# Mutating an antibody Fv against SlyA

The target is the transcriptional regulator SlyA from Methanobrevibacter woesei.

Target sequence: MDNFDEKPFGALLAALKKNQHKFLNDRLKKDDLTTMQAVFLIKIHVQDCCSQKDLADYFYVNKGTVAKYLRDLEDKGFVTRERIPENRRQYKLKCTEKAIDIMATFKEINEEWEQKVGLNELGHDFVEKFRKLTVNSVKLNEEEL

Starting Fv, with heavy chain (HC) and light chain (LC) each numbered sequentially: VH: EVQLQQSGAELVRPGALVKLSCKASGFNIRYAPIHWVKQRPEQGLELIGWILLVFDEIIYDPKFQDKASITADTSSNTAYLQLSSLTSEDTAVYYCARRIRLSPAYWGQGTTLTVSS VL: DIKMTQSPSSMSASLGESVTITCKASRDISSMLSWYQQKPWKSPKTLIYYADKLADGVPSRFSGSGSGQDYSLTISSLESDDTATYYCLQGYNSLWTFGSGTKLELK

Backbone model:
């Protein structure tokens, strides 16, 4: 068992993410879906007119990797492409009804994880401080581009 | 066990407003789409719309956009269908139904609404 | 908008016979089709989901088949209890679309 008492914040963050992903992936395995694929689906669902470039930019992954993920998701019936009525040479990504159902299940599993690790006991102030760090990290990366 | 328990029959006047309920047990309504379906006497089934709370999504069939209002309450695990400006065309049985991972839909027992003067 | 064309609208059959009801979708719905039985004054009951998967508690004499745009429900060894109206439903998009129904009567 690792000794977490002496680990710096960055090591704790990496360990937390790793263990969260294991919890989520173990419970999504029967749906033939990974946590990363579920996050891709959520991004596609909530963003109007989501493109492959939008996914590559948002997740900091190359376009080839995005194309591979999307092909797999399309083959499994989670994503379709729709022509934009105003510009029939362009496509937008859309989640199927099957994907909407599994995304809802993913959010339920994640809420279970948050409750079991005691996130609710840490309260709103903890989440706000974490949110501030997240926003600052995103801004820092955008300024260096 | 998944169950959907709907509110009792309603007899209302034209122009009135009614709110029908659908109480879920065996699952958390926040994470499952709840559909509302209308069936007029000797006619088929028509989708009114559905709600999925986890994404704050409410979808209406265009025919019902100005007639129906769908809401839900996680604390009571209950979905609601509100119908306004009632006419005799709204006389029907109203069903709620649940979907999860494209598993079989679970249907409530139905609520009979009669609109008469 | 996905349209479901169900046929026939009604049929009569004898005990022990087999009948087949069809639904055609206006586009490929990737086997996201369900079949329902509704008896008079009762709510619909799910028979088949994903085109060919039998719902819990449904007798195996009910079976579904099809893919793409074309789907069917077969009821073998008809019993008097099978007198009902049968509906198909597509679950491919966010707006469910029902077939018009098939009323089955036993002679």
């Amino acid at each position: 068992m690792d000794n977490f008492d002496e680990k710096p914040f960055g090591a704790l963050l990496a360990a937390l993410k790793k263990n969260q992903h294991k919890f989520l992936n173990d419970r999504l395995k029967k749906d033939d879906l990974t946590t990363m694929q579920a996050v891709f689906l959520i991004k596609i669902h909530v963003q109007d007119c989501c493109s492959q470039k939008d996914l590559a930019d948002y997740f900091y992954v190359n376009k080839g990797t995005v194309a591979k993920y999307l092909r797999d998701l399309e083959d499994k019936g989670f994503v379709t492409r729709e022509r934009i009525p105003e510009n029939r040479r362009q496509y937008k990504l859309k989640c199927t009804e099957k994907a909407i159902d599994i995304m809802a299940t993913f959010k339920e599993i994640n809420e279970e994880w948050e409750q079991k690790v005691g996130l609710n006991e840490l309260g709103h102030d903890f989440v706000e401080k974490f949110r501030k760090l997240t926003v600052n990290s995103v801004k820092l990366n955008e300024e260096e581009l | 066990e998944v169950q959907l328990q709907q509110s009792g029959a309603e007899l209302v006047r034209p122009g009135a407003l009614v709110k029908l309920s659908c109480k879920a047990s065996g699952f958390n309504i926040r994470y499952a789409p709840i559909h509302w379906v209308k069936q007029r006497p000797e006619q088929g089934l028509e989708l009114i719309g559905w709600i999925l709370l986890v994404f704050d999504e409410i979808i209406y069939d265009p025919k019902f956009q100005d007639k129906a209002s769908i809401t839900a309450d996680t604390s009571s695990n209950t979905a609601y269908l509100q119908l306004s400006s009632l006419t005799s065309e709204d006389t029907a049985v109203y069903y709620c139904a649940r979907r999860i991972r494209l598993s079989p839909a679970y249907w409530g027992q139905g609520t009979t609404l009669t609109v008469s003067s | 908008d996905i349209k479901m064309t169900q046929s026939p609208s009604s049929m009569s059959a004898s005990l022990g016979e087999s009948v087949t009801i069809t639904c055609k979708a206006s586009r490929d719905i990737s086997s996201m089709l369900s079949w329902y039985q509704q008896k008079p004054w009762k709510s619909p009951k799910t028979l088949i989901y994903y085109a060919d998967k039998l719902a819990d508690g449904v007798p195996s004499r009910f079976s579904g088949s099809g893919s793409g745009q074309d789907y069917s429900l077969t009821i073998s060894s008809l019993e008097s209890d099978d007198t009902a109206t049968y509906y198909c439903l597509q679950g491919y998009n966010s707006l469910w679309t029902f077939g018009s129904g098939t009323k089955l009567e036993l002679k």

Every structure and binding outcome here is predicted by computation, and none is measured.

1. Carrying HC N28D and F55R, the predicted complex appears less stable than that of the incumbent, our best design so far and for now the starting Fv. HC N28 has no lasting contact, but HC F55 rests against target H45, M103, A104 and K107. The mutant cannot be placed reliably, so any explanation is an inference: arginine may be a poor fit for a partly nonpolar patch beside a lysine.

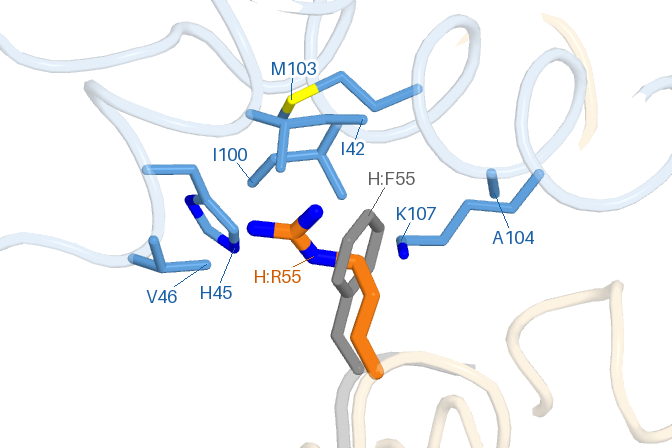
HC F55R overlaid on the incumbent's pose near target H45, M103 and K107, with the old side chain gray, the new one orange and target residues blue. Each close-up shows one of several predicted models, with close polar atoms joined by dashes; the text follows the consensus of the predictions, so the two can differ.

2. Compared with the incumbent, the mutant carrying HC Y31L and I100L shows a large loss of predicted affinity. HC Y31 lies along target K107, E108 and E111 and hydrogen-bonds to E111, while HC I100 only grazes target D101. No dependable pose emerges, but leucine lacks both the flat ring and the hydroxyl, making Y31L the likelier culprit.

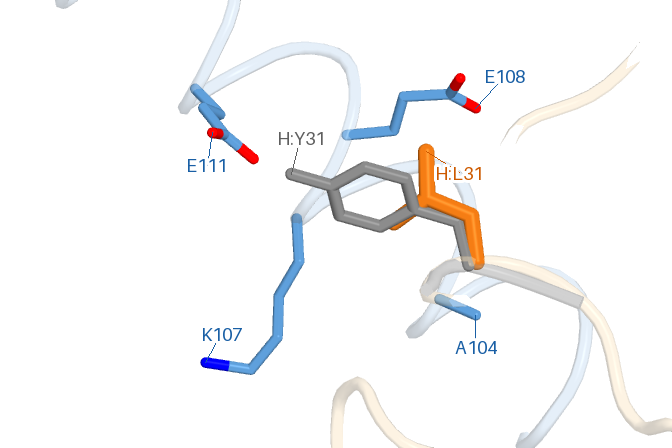
HC Y31L overlaid on the incumbent's pose beside target K107, E108 and E111.

3. For HC F55Q and L102E with LC S94K, the computed call is far worse. In the incumbent, HC F55 covers the patch around target M103, HC L102 leans on target K98, and LC S94 makes a backbone hydrogen bond with target E97. The new contacts are uncertain. Glutamine may be too polar for that patch, and a glutamate at HC 102 could be repelled by target E97 and D101.

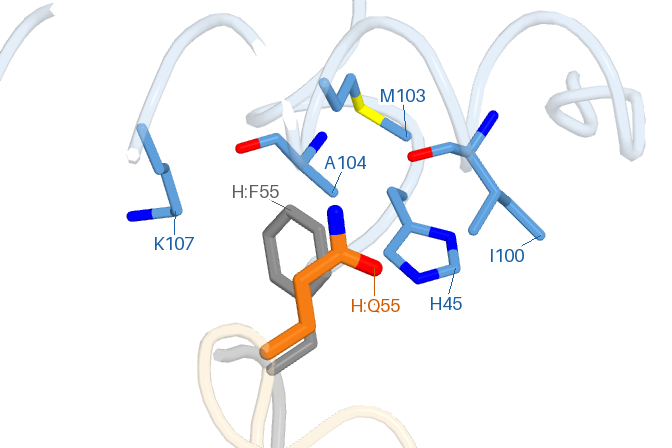
HC F55Q overlaid on the incumbent's pose near target H45, M103, A104 and K107.

4. With HC R30K, Y31H and V54T, predicted binding suffers badly. HC R30 only brushes target E111, whereas HC Y31 hydrogen-bonds to it and HC V54 sits against target A104 and K107. The mutant's position is unresolved. Histidine may be too short to keep the tyrosine's bond, and threonine puts a hydroxyl where valine offers a nonpolar methyl.

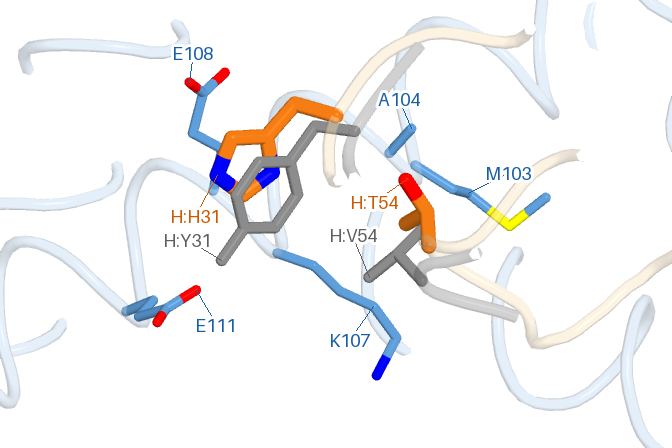
HC Y31H and V54T overlaid on the incumbent's pose along target A104, K107, E108 and E111.

5. Given HC Y31N and LC G91K, we would expect greatly diminished binding. There is no trustworthy pose to inspect, but asparagine probably cannot span the helix from target K107 to E111 as tyrosine does. LC G91 just reaches target E97, and although lysine complements that charge, there may be no room for so long a side chain.

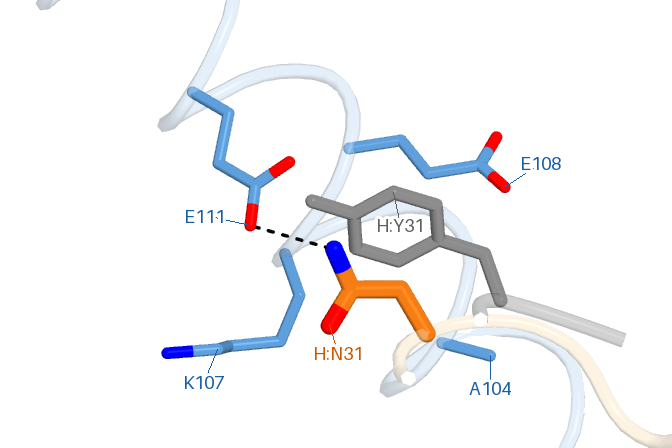
HC Y31N beside target K107, E108 and E111.

6. The HC R30H, Y31R and F55W mutant is predicted to lose much of its affinity. It replaces the rings lying on target E108 and M103, along with a marginal neighbor of target E111, and finds no convincing pose. Arginine looks attractive beside glutamates but may not reproduce tyrosine's fit, while tryptophan could be too bulky at HC 55.

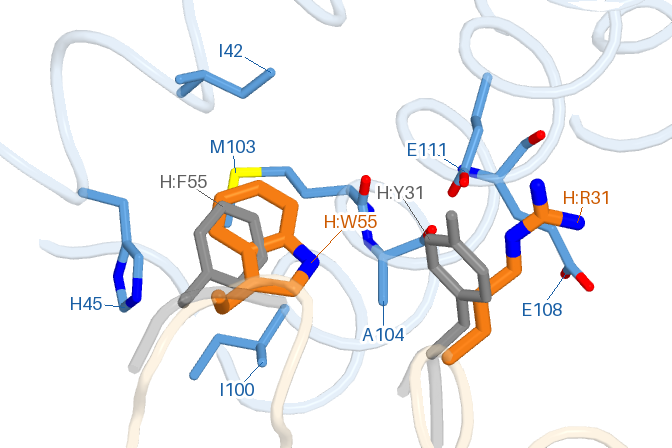
HC F55W and Y31R overlaid on the incumbent's pose near target H45, M103, E108 and E111.

7. Carrying HC L102A and LC S94G, the modelled complex appears more stable than the incumbent's. HC 102 gives up leucine's contact with target K98, and the alanine instead settles against target E97 and makes a backbone hydrogen bond with D101. LC 94 loses its backbone hydrogen bond to target E97 and now only skims it. Smaller side chains may let the HC loop approach the helix more closely, though neither mutation is tested alone. Both carry forward in the new incumbent.

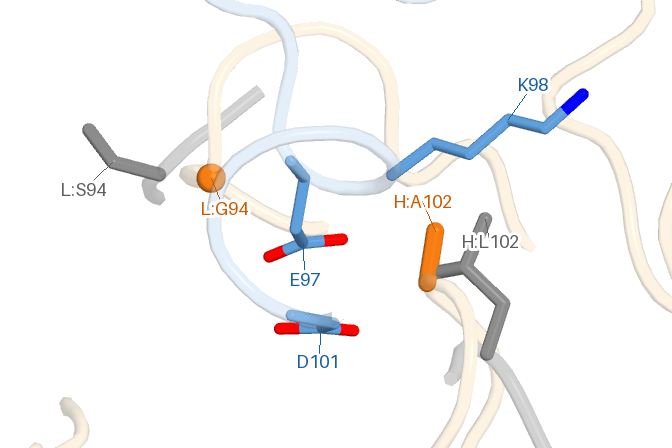
HC L102A and LC S94G around target E97, K98 and D101.

8. Relative to the incumbent, the mutant with HC Y31R, HC W50I and the reversion LC G94S shows a steep drop in predicted affinity. HC W50 and LC G94 touch target E97 only lightly, so the most substantial contacts at stake are those of HC Y31 with target K107, E108 and E111. Losing the tyrosine is again a plausible cause, although the mutant's own contacts cannot be established.

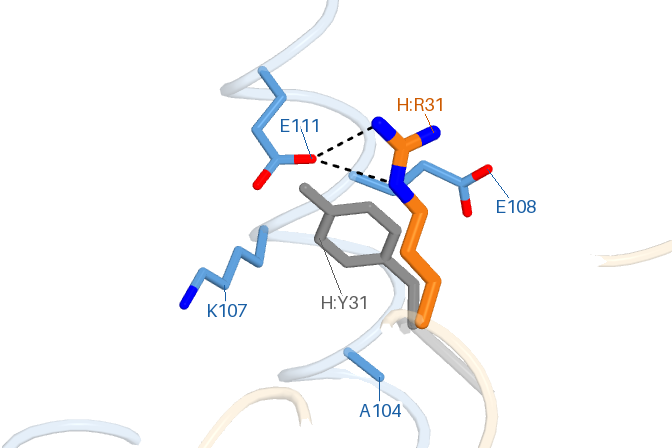
HC Y31R near target A104, K107, E108 and E111.

9. For LC Y92I and N93Y, the computed call is better. LC 92 trades tyrosine's contact with target T80 for isoleucine's with T96, plus a backbone-to-backbone hydrogen bond with target E97. LC 93, which hardly reaches target K94 as asparagine, now lies across K94, C95 and T96 and hydrogen-bonds to T80. Moving the ring one position along seems to match it to this target strand. Elsewhere, HC R30 gains a salt bridge to target E111, and HC R101 meets target T105 while nearing the like-charged K30. Target D101 loses its packing against HC R99 and its backbone hydrogen bond with HC A102. Both mutations are kept.

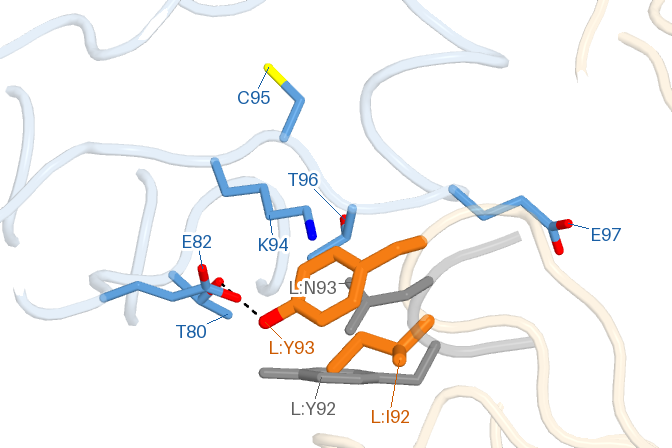
LC N93Y and Y92I beside target T80, K94, C95, T96 and E97.

10. With HC P33I, LC R27I and LC I92M, modelled binding suffers. HC 33 goes from grazing target D101 to resting on target I100, while LC 27 loses its faint contact with target E82. Methionine at LC 92 keeps the backbone bond to target E97 but no longer presses against T96. That loss, or the removal of a positive charge near target E82, may outweigh the new nonpolar contact.

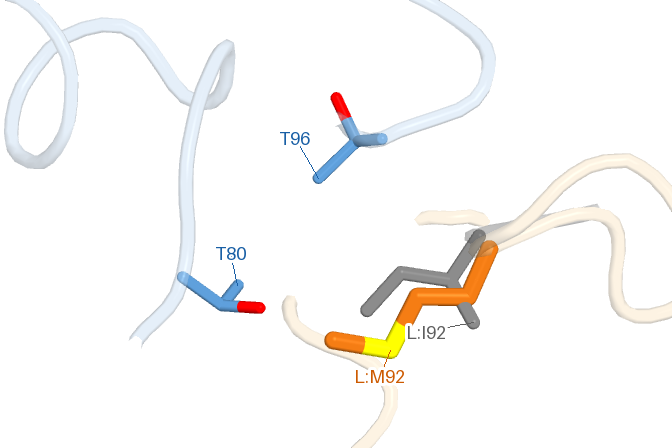
LC I92M near target T80 and T96.

11. Given HC R30G and Y31W, binding is expected to be sharply diminished. Tryptophan still lies along target K107, E108 and E111, but tyrosine's hydrogen bond to E111 is gone, and glycine removes the salt bridge to the same residue. HC L52 also loses contact with target A104, while HC R101 picks up target D31. Ring packing alone seems insufficient here, which points to the polar bonds with target E111.

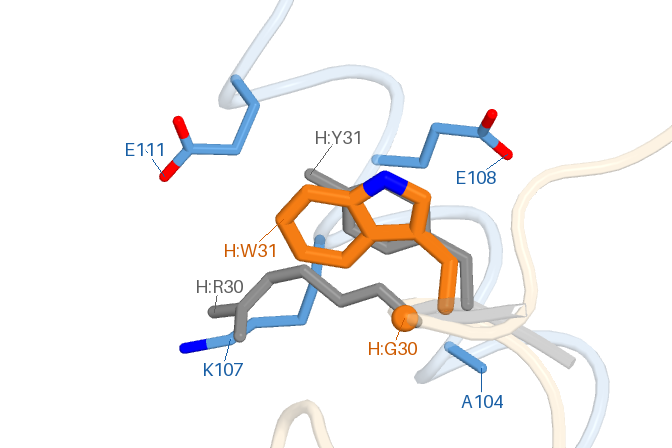
HC Y31W and R30G beside target A104, K107, E108 and E111.

12. The LC G91D and Y93W mutant is predicted to lose a great deal of affinity, and it cannot be positioned with confidence. Aspartate would bring a negative charge close to target E97, which the glycine lightly touches. Tryptophan lacks the hydroxyl that LC Y93 offers target T80, and it may fit less neatly over target K94, C95 and T96.

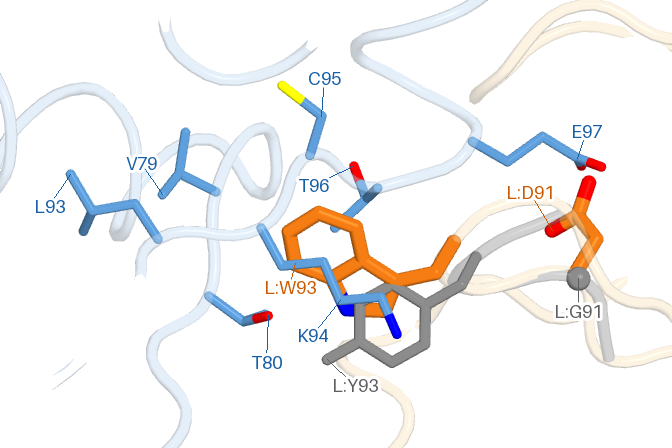
LC Y93W and G91D overlaid on the incumbent's pose near target T80, K94, T96 and E97.

13. Carrying HC Y31S, LC Y50N and LC I92K, the computed complex appears far less stable than the incumbent's. Each mutation replaces a packing side chain: HC Y31 on the helix around target E108, LC Y50 on target K98, and LC I92 on target T96. With no clear pose, we can only infer that serine and asparagine cover too little surface and that flexible lysine substitutes poorly for branched isoleucine.

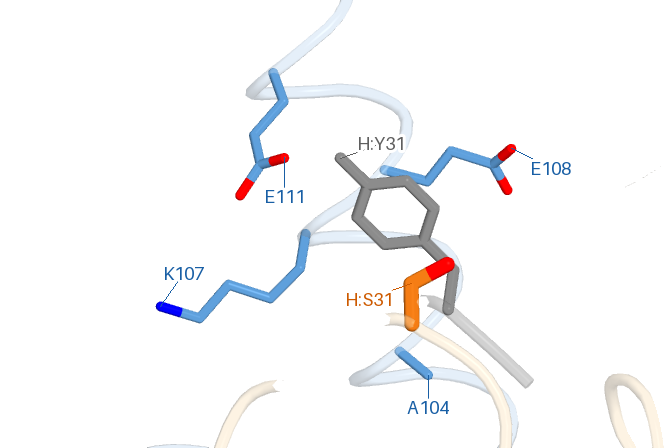
HC Y31S overlaid on the incumbent's pose beside target K107, E108 and E111.

14. Compared with the incumbent, the mutant carrying HC F55I, LC G91S and LC W96H shows a gain in predicted affinity. HC F55 by now contacts target I42, M103 and K107, of which isoleucine keeps only K107. LC 91 still just brushes target E97, and histidine at LC 96 preserves tryptophan's hydrogen bond to it. These local contacts do not explain the gain, so shifts elsewhere may matter. HC A102 and LC M32 close in on target E97, HC A102 recovers its backbone bond with target D101, and HC R101 leaves the like-charged target K30. Against that, packing is lost between HC Y31 and target K107 and between HC E57 and target H45. All three mutations are kept.

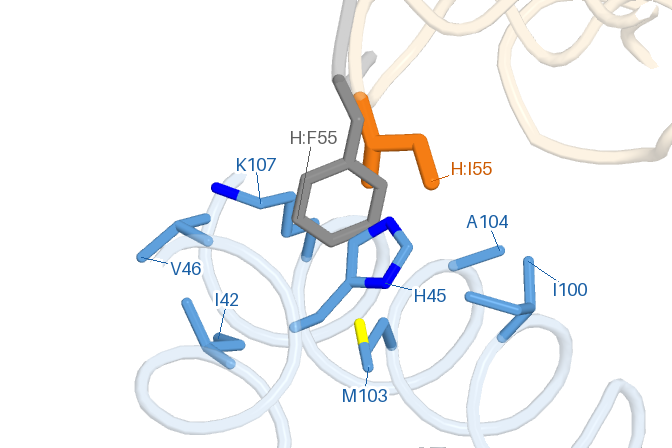
HC F55I among target I42, H45, M103 and K107.

The best design overall is mutant 14, which combines HC F55I and L102A with LC G91S, Y92I, N93Y, S94G and W96H. It is predicted to bind far better than the starting Fv, with a confidently modelled interface.

Final sequence: VH: EVQLQQSGAELVRPGALVKLSCKASGFNIRYAPIHWVKQRPEQGLELIGWILLVIDEIIYDPKFQDKASITADTSSNTAYLQLSSLTSEDTAVYYCARRIRASPAYWGQGTTLTVSS VL: DIKMTQSPSSMSASLGESVTITCKASRDISSMLSWYQQKPWKSPKTLIYYADKLADGVPSRFSGSGSGQDYSLTISSLESDDTATYYCLQSIYGLHTFGSGTKLELK

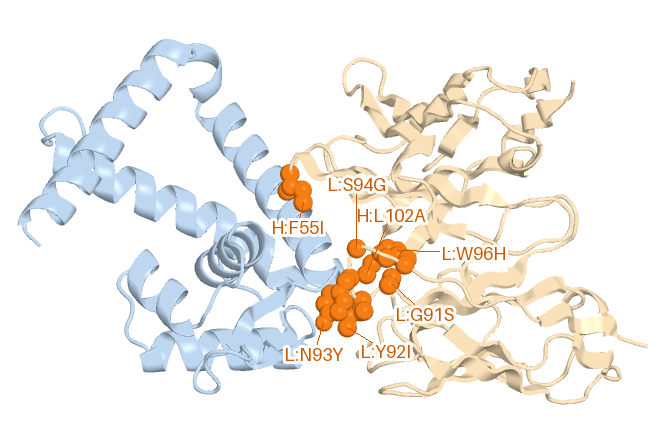
The whole final complex, with the target pale blue, the binder pale orange and side chains that differ from the start as orange spheres.

So what does SlyA want from a binder? The predictions favor polar partners for the acidic residues along its helix. Target E111 takes a hydrogen bond from HC Y31 and a salt bridge from HC R30, and every mutant replacing that tyrosine fares far worse, though always alongside other mutations. HC R99 pairs with target E97 and D101, and LC H96 hydrogen-bonds to E97. Between these anchors, the nonpolar HC W50, L52, V54 and I55 cover target I100, A104 and K107.

On the neighboring strand and loop, the predictions favor isoleucine at LC 92 with tyrosine at LC 93, together reaching target T80 and K94 through E97, while LC M32 and Y50 rest on target K98. They also favor small residues near target E97: alanine at HC 102, glycine at LC 94, and glycine or serine at LC 91. As far as these combined mutations can tell us, the things to avoid are replacing HC Y31, putting a charge at LC 91 or an acid at HC 102, and making HC 55 polar or oversized.